Client: The target is small ribosomal subunit protein bS6 from Chloroflexota: MTINPQKRRKTMLTEYEMVTLLHPRLDEEGVEQVSQWLQERIASLGGEVTKVETWGRRKLAYPIQKHLEATYILYDFKLDGSKVAELNRAMGIHEDIVRQLVVRKQDL

The starting nanobody, numbered sequentially along its chain, is: DVQLQASGGGSVQAGGSLRLSCVASQNLRLFDGVGWYRQVPGSQRERVALIIFEVIRYAGSVEGRFTISRDNAKNSIYLQMNNLKPEDSAVYYCRAYGSGSYWGQGTQVTVSS

A model of the two together, with the target as the first chain:
Amino acid sequence: MTINPQKRRKTMLTEYEMVTLLHPRLDEEGVEQVSQWLQERIASLGGEVTKVETWGRRKLAYPIQKHLEATYILYDFKLDGSKVAELNRAMGIHEDIVRQLVVRKQDL
Amino acid sequence: DVQLQASGGGSVQAGGSLRLSCVASQNLRLFDGVGWYRQVPGSQRERVALIIFEVIRYAGSVEGRFTISRDNAKNSIYLQMNNLKPEDSAVYYCRAYGSGSYWGQGTQVTVSS
Repeated sequence: MTINPQKRRKTMLTEYEMVTLLHPRLDEEGVEQVSQWLQERIASLGGEVTKVETWGRRKLAYPIQKHLEATYILYDFKLDGSKVAELNRAMGIHEDIVRQLVVRKQDL
Repeated sequence: DVQLQASGGGSVQAGGSLRLSCVASQNLRLFDGVGWYRQVPGSQRERVALIIFEVIRYAGSVEGRFTISRDNAKNSIYLQMNNLKPEDSAVYYCRAYGSGSYWGQGTQVTVSS
């Protein structure tokens, strides 16, 4: 049994943090469903979620898309940098994700 | 077109304190995130402290010693640095995330033992 571990494995898996703001209409089950969807999406892109923090509903310091509250979910994850745009696009069309910001943990 | 201007760097003995300031040319409410980074020659720029929306994150090496804050009325971002160590010596940069990512000019912090 021979597997070539050099081929494209772990090349450019970069560490990220992400904050997502979810629509305040979501109840606890809805929030969990979005969180699971995000984790599965990152995995399907070859990434790995290493930490999830669900902070619940919080008041916003300023209105976002006319909402005064949002549900916060924070993620630490690893992903090939070339896939971040695809992740952002998927989140951008998700009706329950109001905003997100993906930030590299260490800059180039 | 966003301008960020950092200041407040200087020389200090180990154990001392400094407060960095960063003034934005536009309303800070336009930014989803703001933060402080630092760079030692020969190394990558590293994140020190970040505010994303209302979430504050610190690098482990500065947690408990540094405090990031923002003052929307003054369009300013601050970094209070206490109990400074020689390894905190670096050029410090502020950064803002809005329609793009914007950097301030660096300000030098030098900590002597």

Consultant: Every structure and every effect on binding discussed here comes from computation, not experiment.

Client: Estimate whether D32F+I52L+F53L improves, impairs or maintains binding.

Consultant: It likely impairs binding greatly. In the starting binder, Asp32 in CDR1 forms a salt bridge with target Arg99, while Ile52 and Phe53 in CDR2 cover a hydrophobic strand surface around target Val19 and Leu101. The variant cannot be placed reliably, so no single edit takes the blame. The starting design remains the incumbent, our best so far.

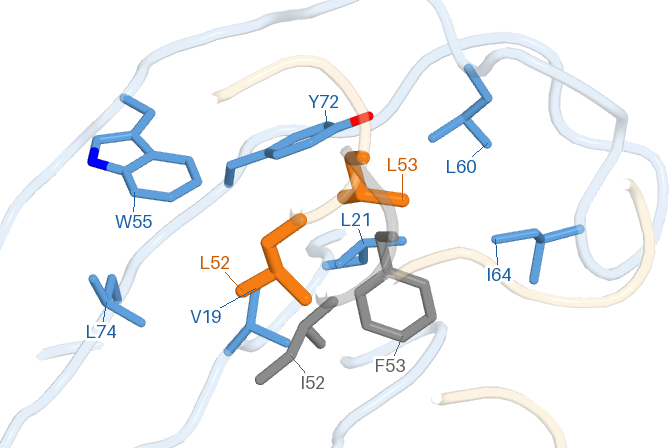
F53L and I52L, with old side chains gray, new ones orange, and target residues including Val19, Leu21 and Tyr72 blue. Throughout, dashed lines are the polar contacts of just the one model drawn; the text counts only contacts that most of the models share.

Client: Is R29K+L50M+F53Y better, worse or the same as the incumbent?

Consultant: Worse, by prediction. Binder Lys29 loses a marginal contact with target Tyr62, and Met50 lies against target Glu17 instead of Val103. Tyr53 gains a backbone hydrogen bond to target Tyr72 but leaves Val19, Ile64, Gln100 and Leu101. Its hydroxyl may suit that oily surface poorly, though this trial doesn't isolate it.

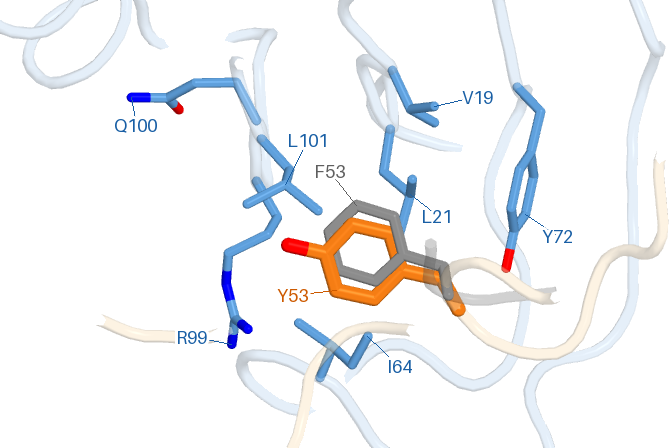
F53Y beside target Val19, Leu21, Tyr72 and Arg99.

Client: If the binder carried F53M alone, would binding get stronger?

Consultant: No, it is predicted to weaken. Binder Phe53 reaches across target Val19, Leu21, Ile64, Tyr72 and the strand from Arg99 to Leu101. The methionine variant has no dependable placement, but a flexible chain plausibly fills this broad site less well than a flat ring.

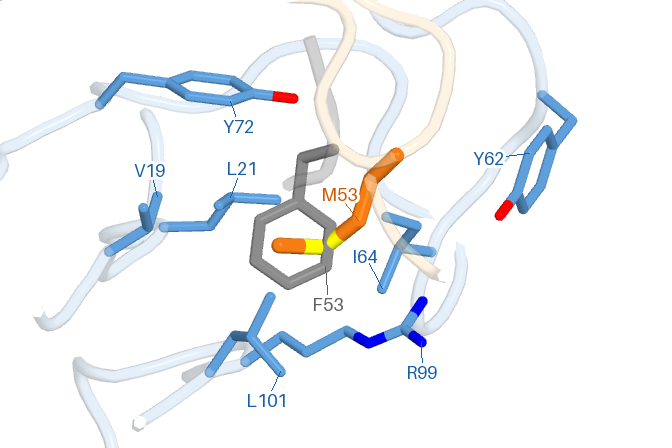
F53M among target Val19, Leu21, Tyr72 and Leu101.

Client: Would you expect L50G+I52L to improve, impair or maintain binding?

Consultant: It likely improves binding, and becomes the incumbent. Gly50 gives up leucine's contact with target Val103, while Leu52 keeps target Val19, Leu101 and Val103 and adds Glu17. In the binder's framework, Tyr37 and Arg47 gain hydrogen bonds to the backbone of target Arg104 and Lys105, respectively. Less bulk at position 50 may let the framework settle closer, though the edits come together.

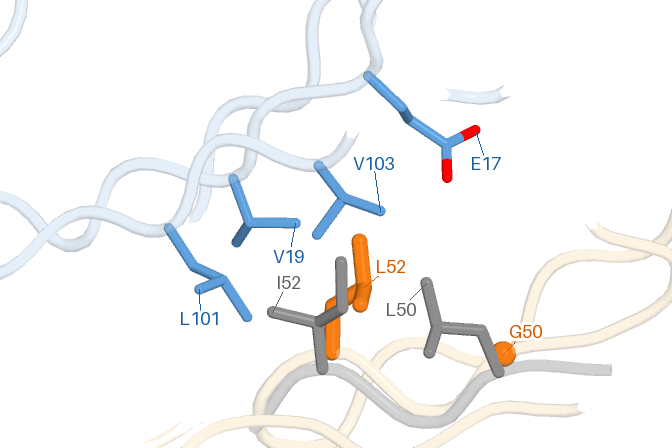
L50G+I52L near target Glu17, Val19, Leu101 and Val103.

Client: Is G50L+E54D better than the incumbent, worse or the same?

Consultant: Far worse, in the prediction. Binder Gly50 has no stable contact, and Glu54 only grazes target Ala61 and Tyr72. Restoring leucine could crowd the interface, but without a trustworthy model of the complex, the contacts can't explain the loss.

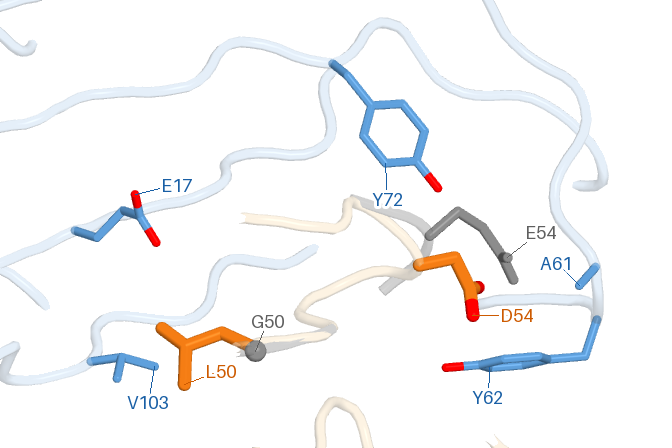
G50L+E54D laid onto the earlier design's pose, with target Glu17, Ala61, Tyr72 and Val103.

Client: Would D32Y make binding stronger?

Consultant: No, it is expected to weaken sharply. Binder Tyr32 rests against target Tyr62 and Arg99, but cannot replace aspartate's salt bridge to that arginine. Binder Tyr37 also loses its hydrogen bond to target Arg104. I infer that charge pairing matters more at position 32 than added aromatic surface.

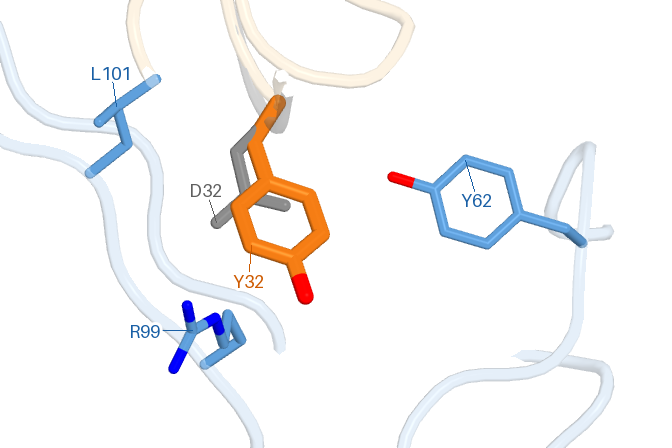
D32Y with target Tyr62, Arg99 and Leu101.

Client: Estimate whether E54D alone improves, impairs or maintains binding.

Consultant: It likely improves binding and is carried forward. Where glutamate only brushes the target, binder Asp54 forms a salt bridge with target Arg58 and both hydrogen-bonds to and leans on Tyr72, which binder Phe53 releases. The charge is unchanged, so the shorter chain probably positions it better. This also points to the restored Leu50 as the trouble in G50L+E54D.

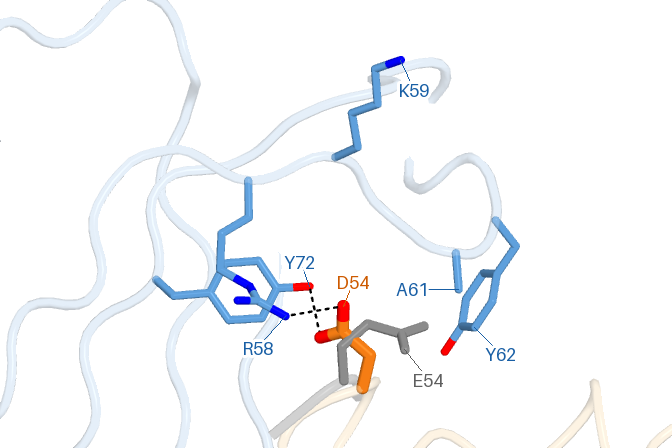
E54D beside target Arg58, Ala61 and Tyr72.

Client: How does L30R+L52I+Y97E compare with the incumbent?

Consultant: It is predicted to be better, and all three edits stay. Binder position 30 has no lasting contact before or after. Ile52 drops target Glu17 while keeping the hydrophobic contacts, and Glu97 in CDR3 touches target Val103 as tyrosine does. Binder Arg47 now lies against target Val103 and Lys105, but binder Phe53 leaves Leu101, and Arg57 loses salt bridges to target Glu17 and Glu53. These mixed changes don't clearly explain the gain.

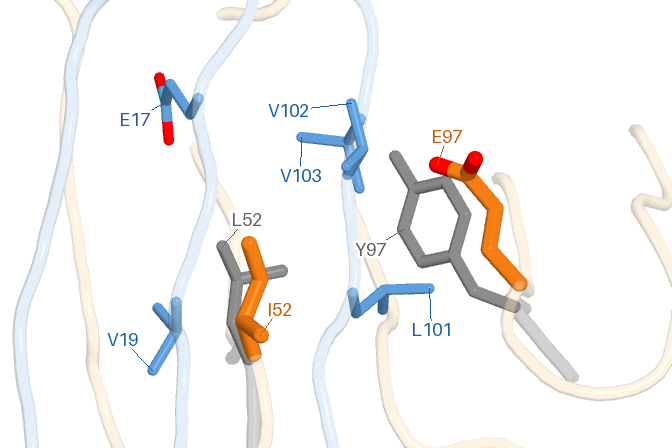
L52I and Y97E near target Glu17, Val19, Leu101 and Val103.

Client: If the binder carried D54V, would it bind more tightly?

Consultant: No, modelled binding weakens. Binder Val54 sits against target Ala61 and Tyr72, but a nonpolar side chain can make neither the salt bridge to Arg58 nor the hydrogen bond to Tyr72. Binder Phe53 regains target Leu101, apparently too little to replace those polar interactions.

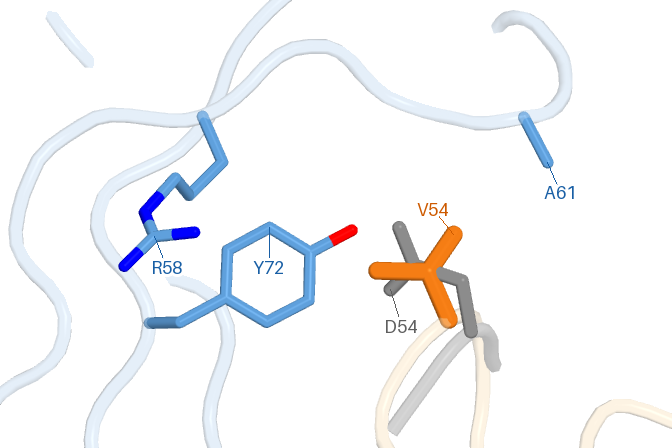
D54V with target Arg58, Ala61 and Tyr72.

Client: Should V55I+S101P improve, impair or maintain binding?

Consultant: It likely impairs binding. Binder Val55 in CDR2 nestles among target Val19, Trp55, Tyr72 and Leu74. Isoleucine loses Val19 despite being larger, suggesting a poorer fit. Binder position 101 stays clear of the target, but proline could alter the shape of CDR3, so either edit may contribute.

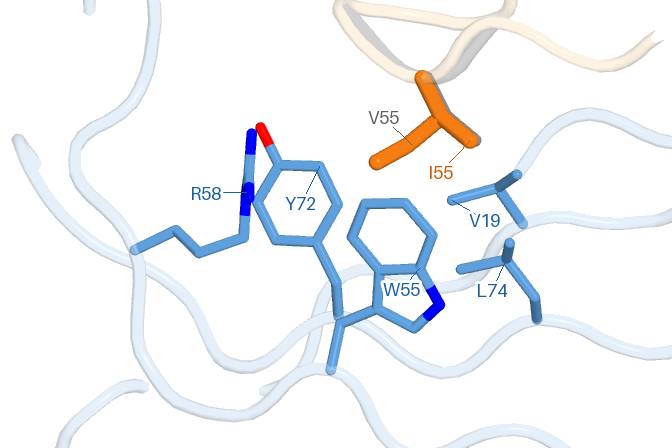
V55I among target Val19, Trp55, Tyr72 and Leu74.

Client: Is I52W better, worse or the same for binding?

Consultant: Worse, as computed. Binder Trp52 retains target Val19, Leu101 and Val103 and adds a hydrogen bond to Glu17, while binder Arg47 comes off Val103. The large ring may disturb neighbouring packing by more than its hydrogen bond repays.

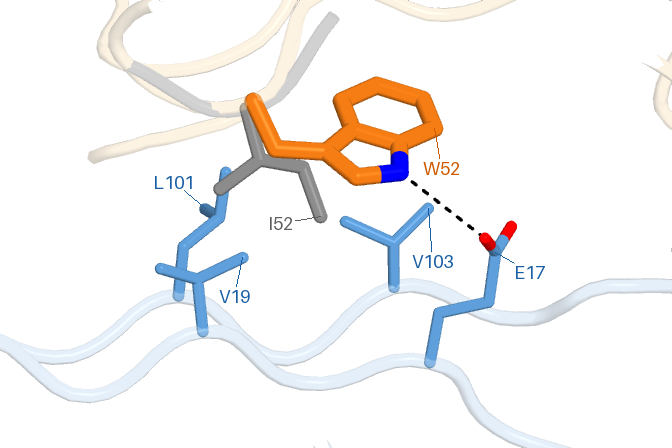
I52W beside target Glu17, Val19, Leu101 and Val103.

Client: With I52L+V55F, would binding get stronger?

Consultant: No, it is predicted to become much weaker. Binder Leu52 touches the same residues as isoleucine, whereas Phe55 keeps target Trp55 and Tyr72 but loses Val19 and Leu74. Since earlier incumbents accommodate Leu52, the likelier cause is a ring too bulky for valine's niche.

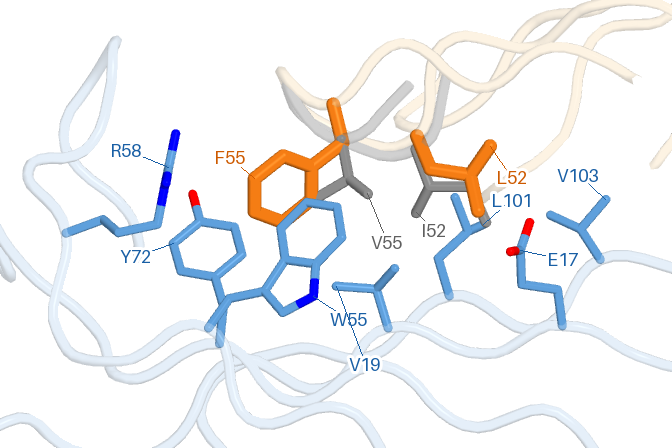
I52L+V55F with target Val19, Trp55, Tyr72 and Val103.

Client: Estimate the effect of I52F+F53Y+E97L on binding.

Consultant: It likely impairs binding severely. Binder Phe52 adds target Glu17, Tyr53 exchanges target Gln100 for Ile64 and Leu101, and Leu97 stays on Val103. Meanwhile, binder Tyr37 loses its hydrogen bond to target Arg104, and Arg47 stops packing against Val103 and Lys105. Extra bulk in CDR2 may be levering the framework away.

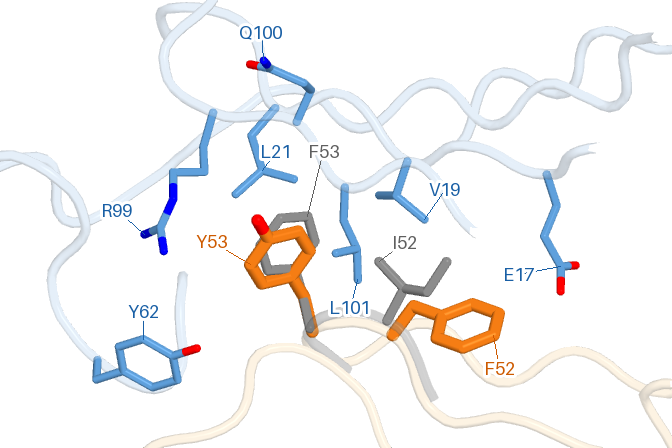
I52F and F53Y near target Glu17, Val19, Leu21 and Leu101.

Client: Is F53Q+V55I+R57G better, worse or the same as the incumbent?

Consultant: The prediction is far worse. Glutamine replaces the binder's ring on target Val19 and Leu21, glycine removes the side chain that pairs with target Asp76, and isoleucine enlarges position 55. Each could hurt, but no reliable binding arrangement emerges to tell them apart.

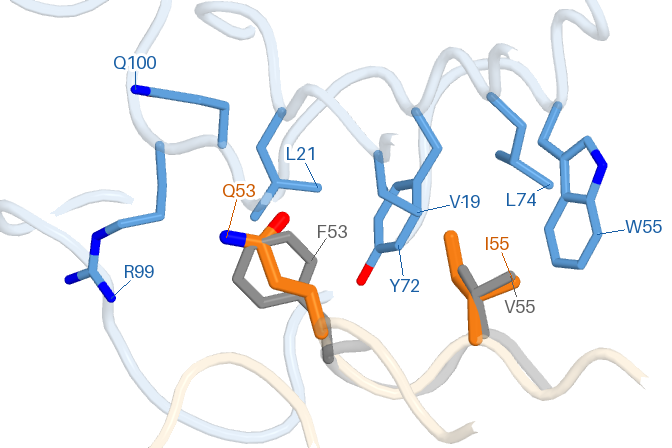
F53Q and V55I laid onto the earlier design's pose, with target Val19, Leu21, Trp55 and Leu74.

Client: If the binder carried V55I+G98S, would binding strengthen?

Consultant: No, it is expected to weaken. Binder position 98 in CDR3 only skims target Leu101 either way, while Ile55 again loses target Val19. Seeing that loss with different companion edits suggests valine fits best, although V55I is never tried alone.

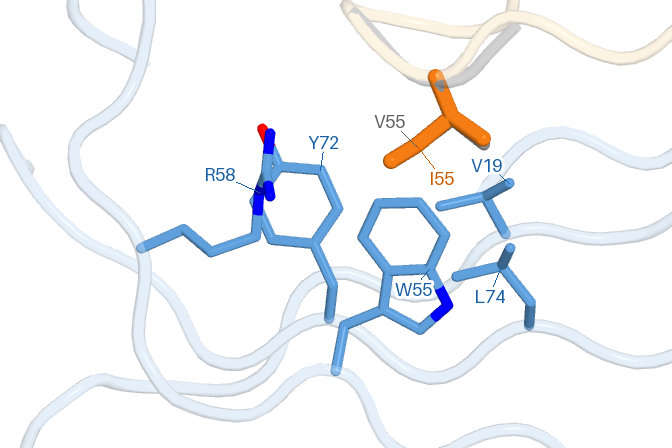
V55I beside target Val19, Trp55, Tyr72 and Leu74.

Client: Would D32E+R57Y+E97V improve, impair or maintain binding?

Consultant: It likely impairs binding greatly. Binder Glu32 touches target Leu101 instead of pairing with Arg99, Tyr57 lies on target Trp55 instead of pairing with Asp76, and Val97 keeps Val103. The whole binder shifts, its Tyr37 moving from target Arg104 to Glu17, and its Gln44 from target Gln106 and Leu108 to Glu15. The lost salt bridges may help hold the incumbent in position.

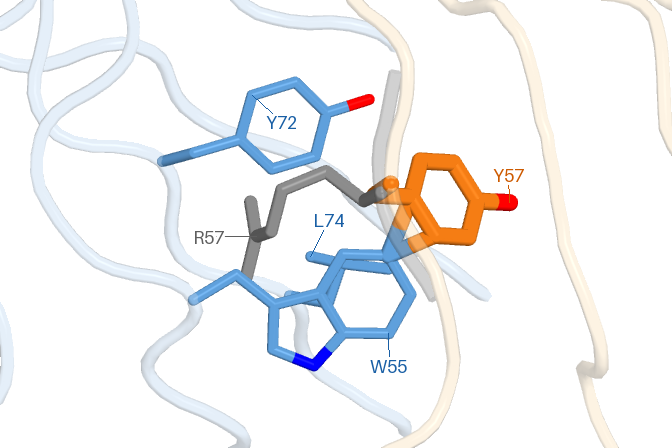
R57Y with target Trp55, Tyr72 and Leu74, the old binder laid onto the new pose.

Client: Which design is best overall?

Consultant: The incumbent, predicted to bind far better than the start, with a confidently modelled interface. Its net edits are L30R+L50G+E54D+Y97E, since position 52 returns to isoleucine: DVQLQASGGGSVQAGGSLRLSCVASQNLRRFDGVGWYRQVPGSQRERVAGIIFDVIRYAGSVEGRFTISRDNAKNSIYLQMNNLKPEDSAVYYCRAEGSGSYWGQGTQVTVSS

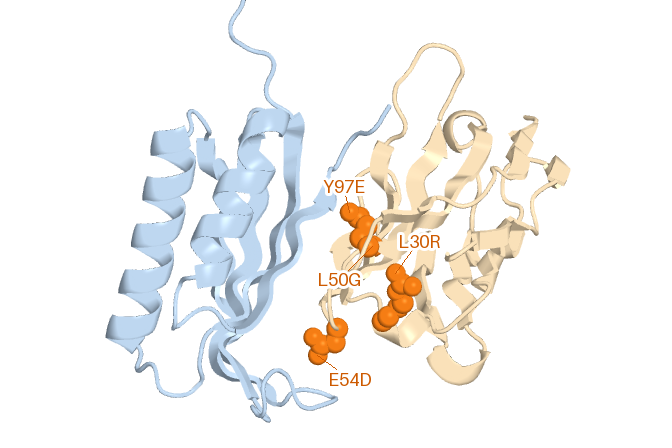
The final complex, with the target pale blue, the binder pale orange and side chains differing from the start as orange spheres.

Client: What does this target want from a binder?

Consultant: The predictions favor a closely fitted hydrophobic CDR2 on the target's strands. That means a medium aliphatic residue such as Ile52 over target Val19, Leu101 and Val103, the Phe53 ring against target Val19 and Leu21, and compact Val55 beside target Trp55 and Leu74.

Around that core, they favor matched charges: binder Asp32 with target Arg99, Asp54 with Arg58, and Arg57 with Asp76. Single edits support both aspartates, whereas Arg57 changes only alongside other residues. Gly50 appears to leave room for binder Tyr37 and Arg47 to reach the backbone of target Arg104 and Lys105. Binder Gln44, Arg45, Arg95 and Trp103 hold the target's tail around Asp107, though no trial edits them.

The predictions disfavor added bulk at binder positions 50, 52 and 55, replacing Phe53, and trading salt bridges for nonpolar contact.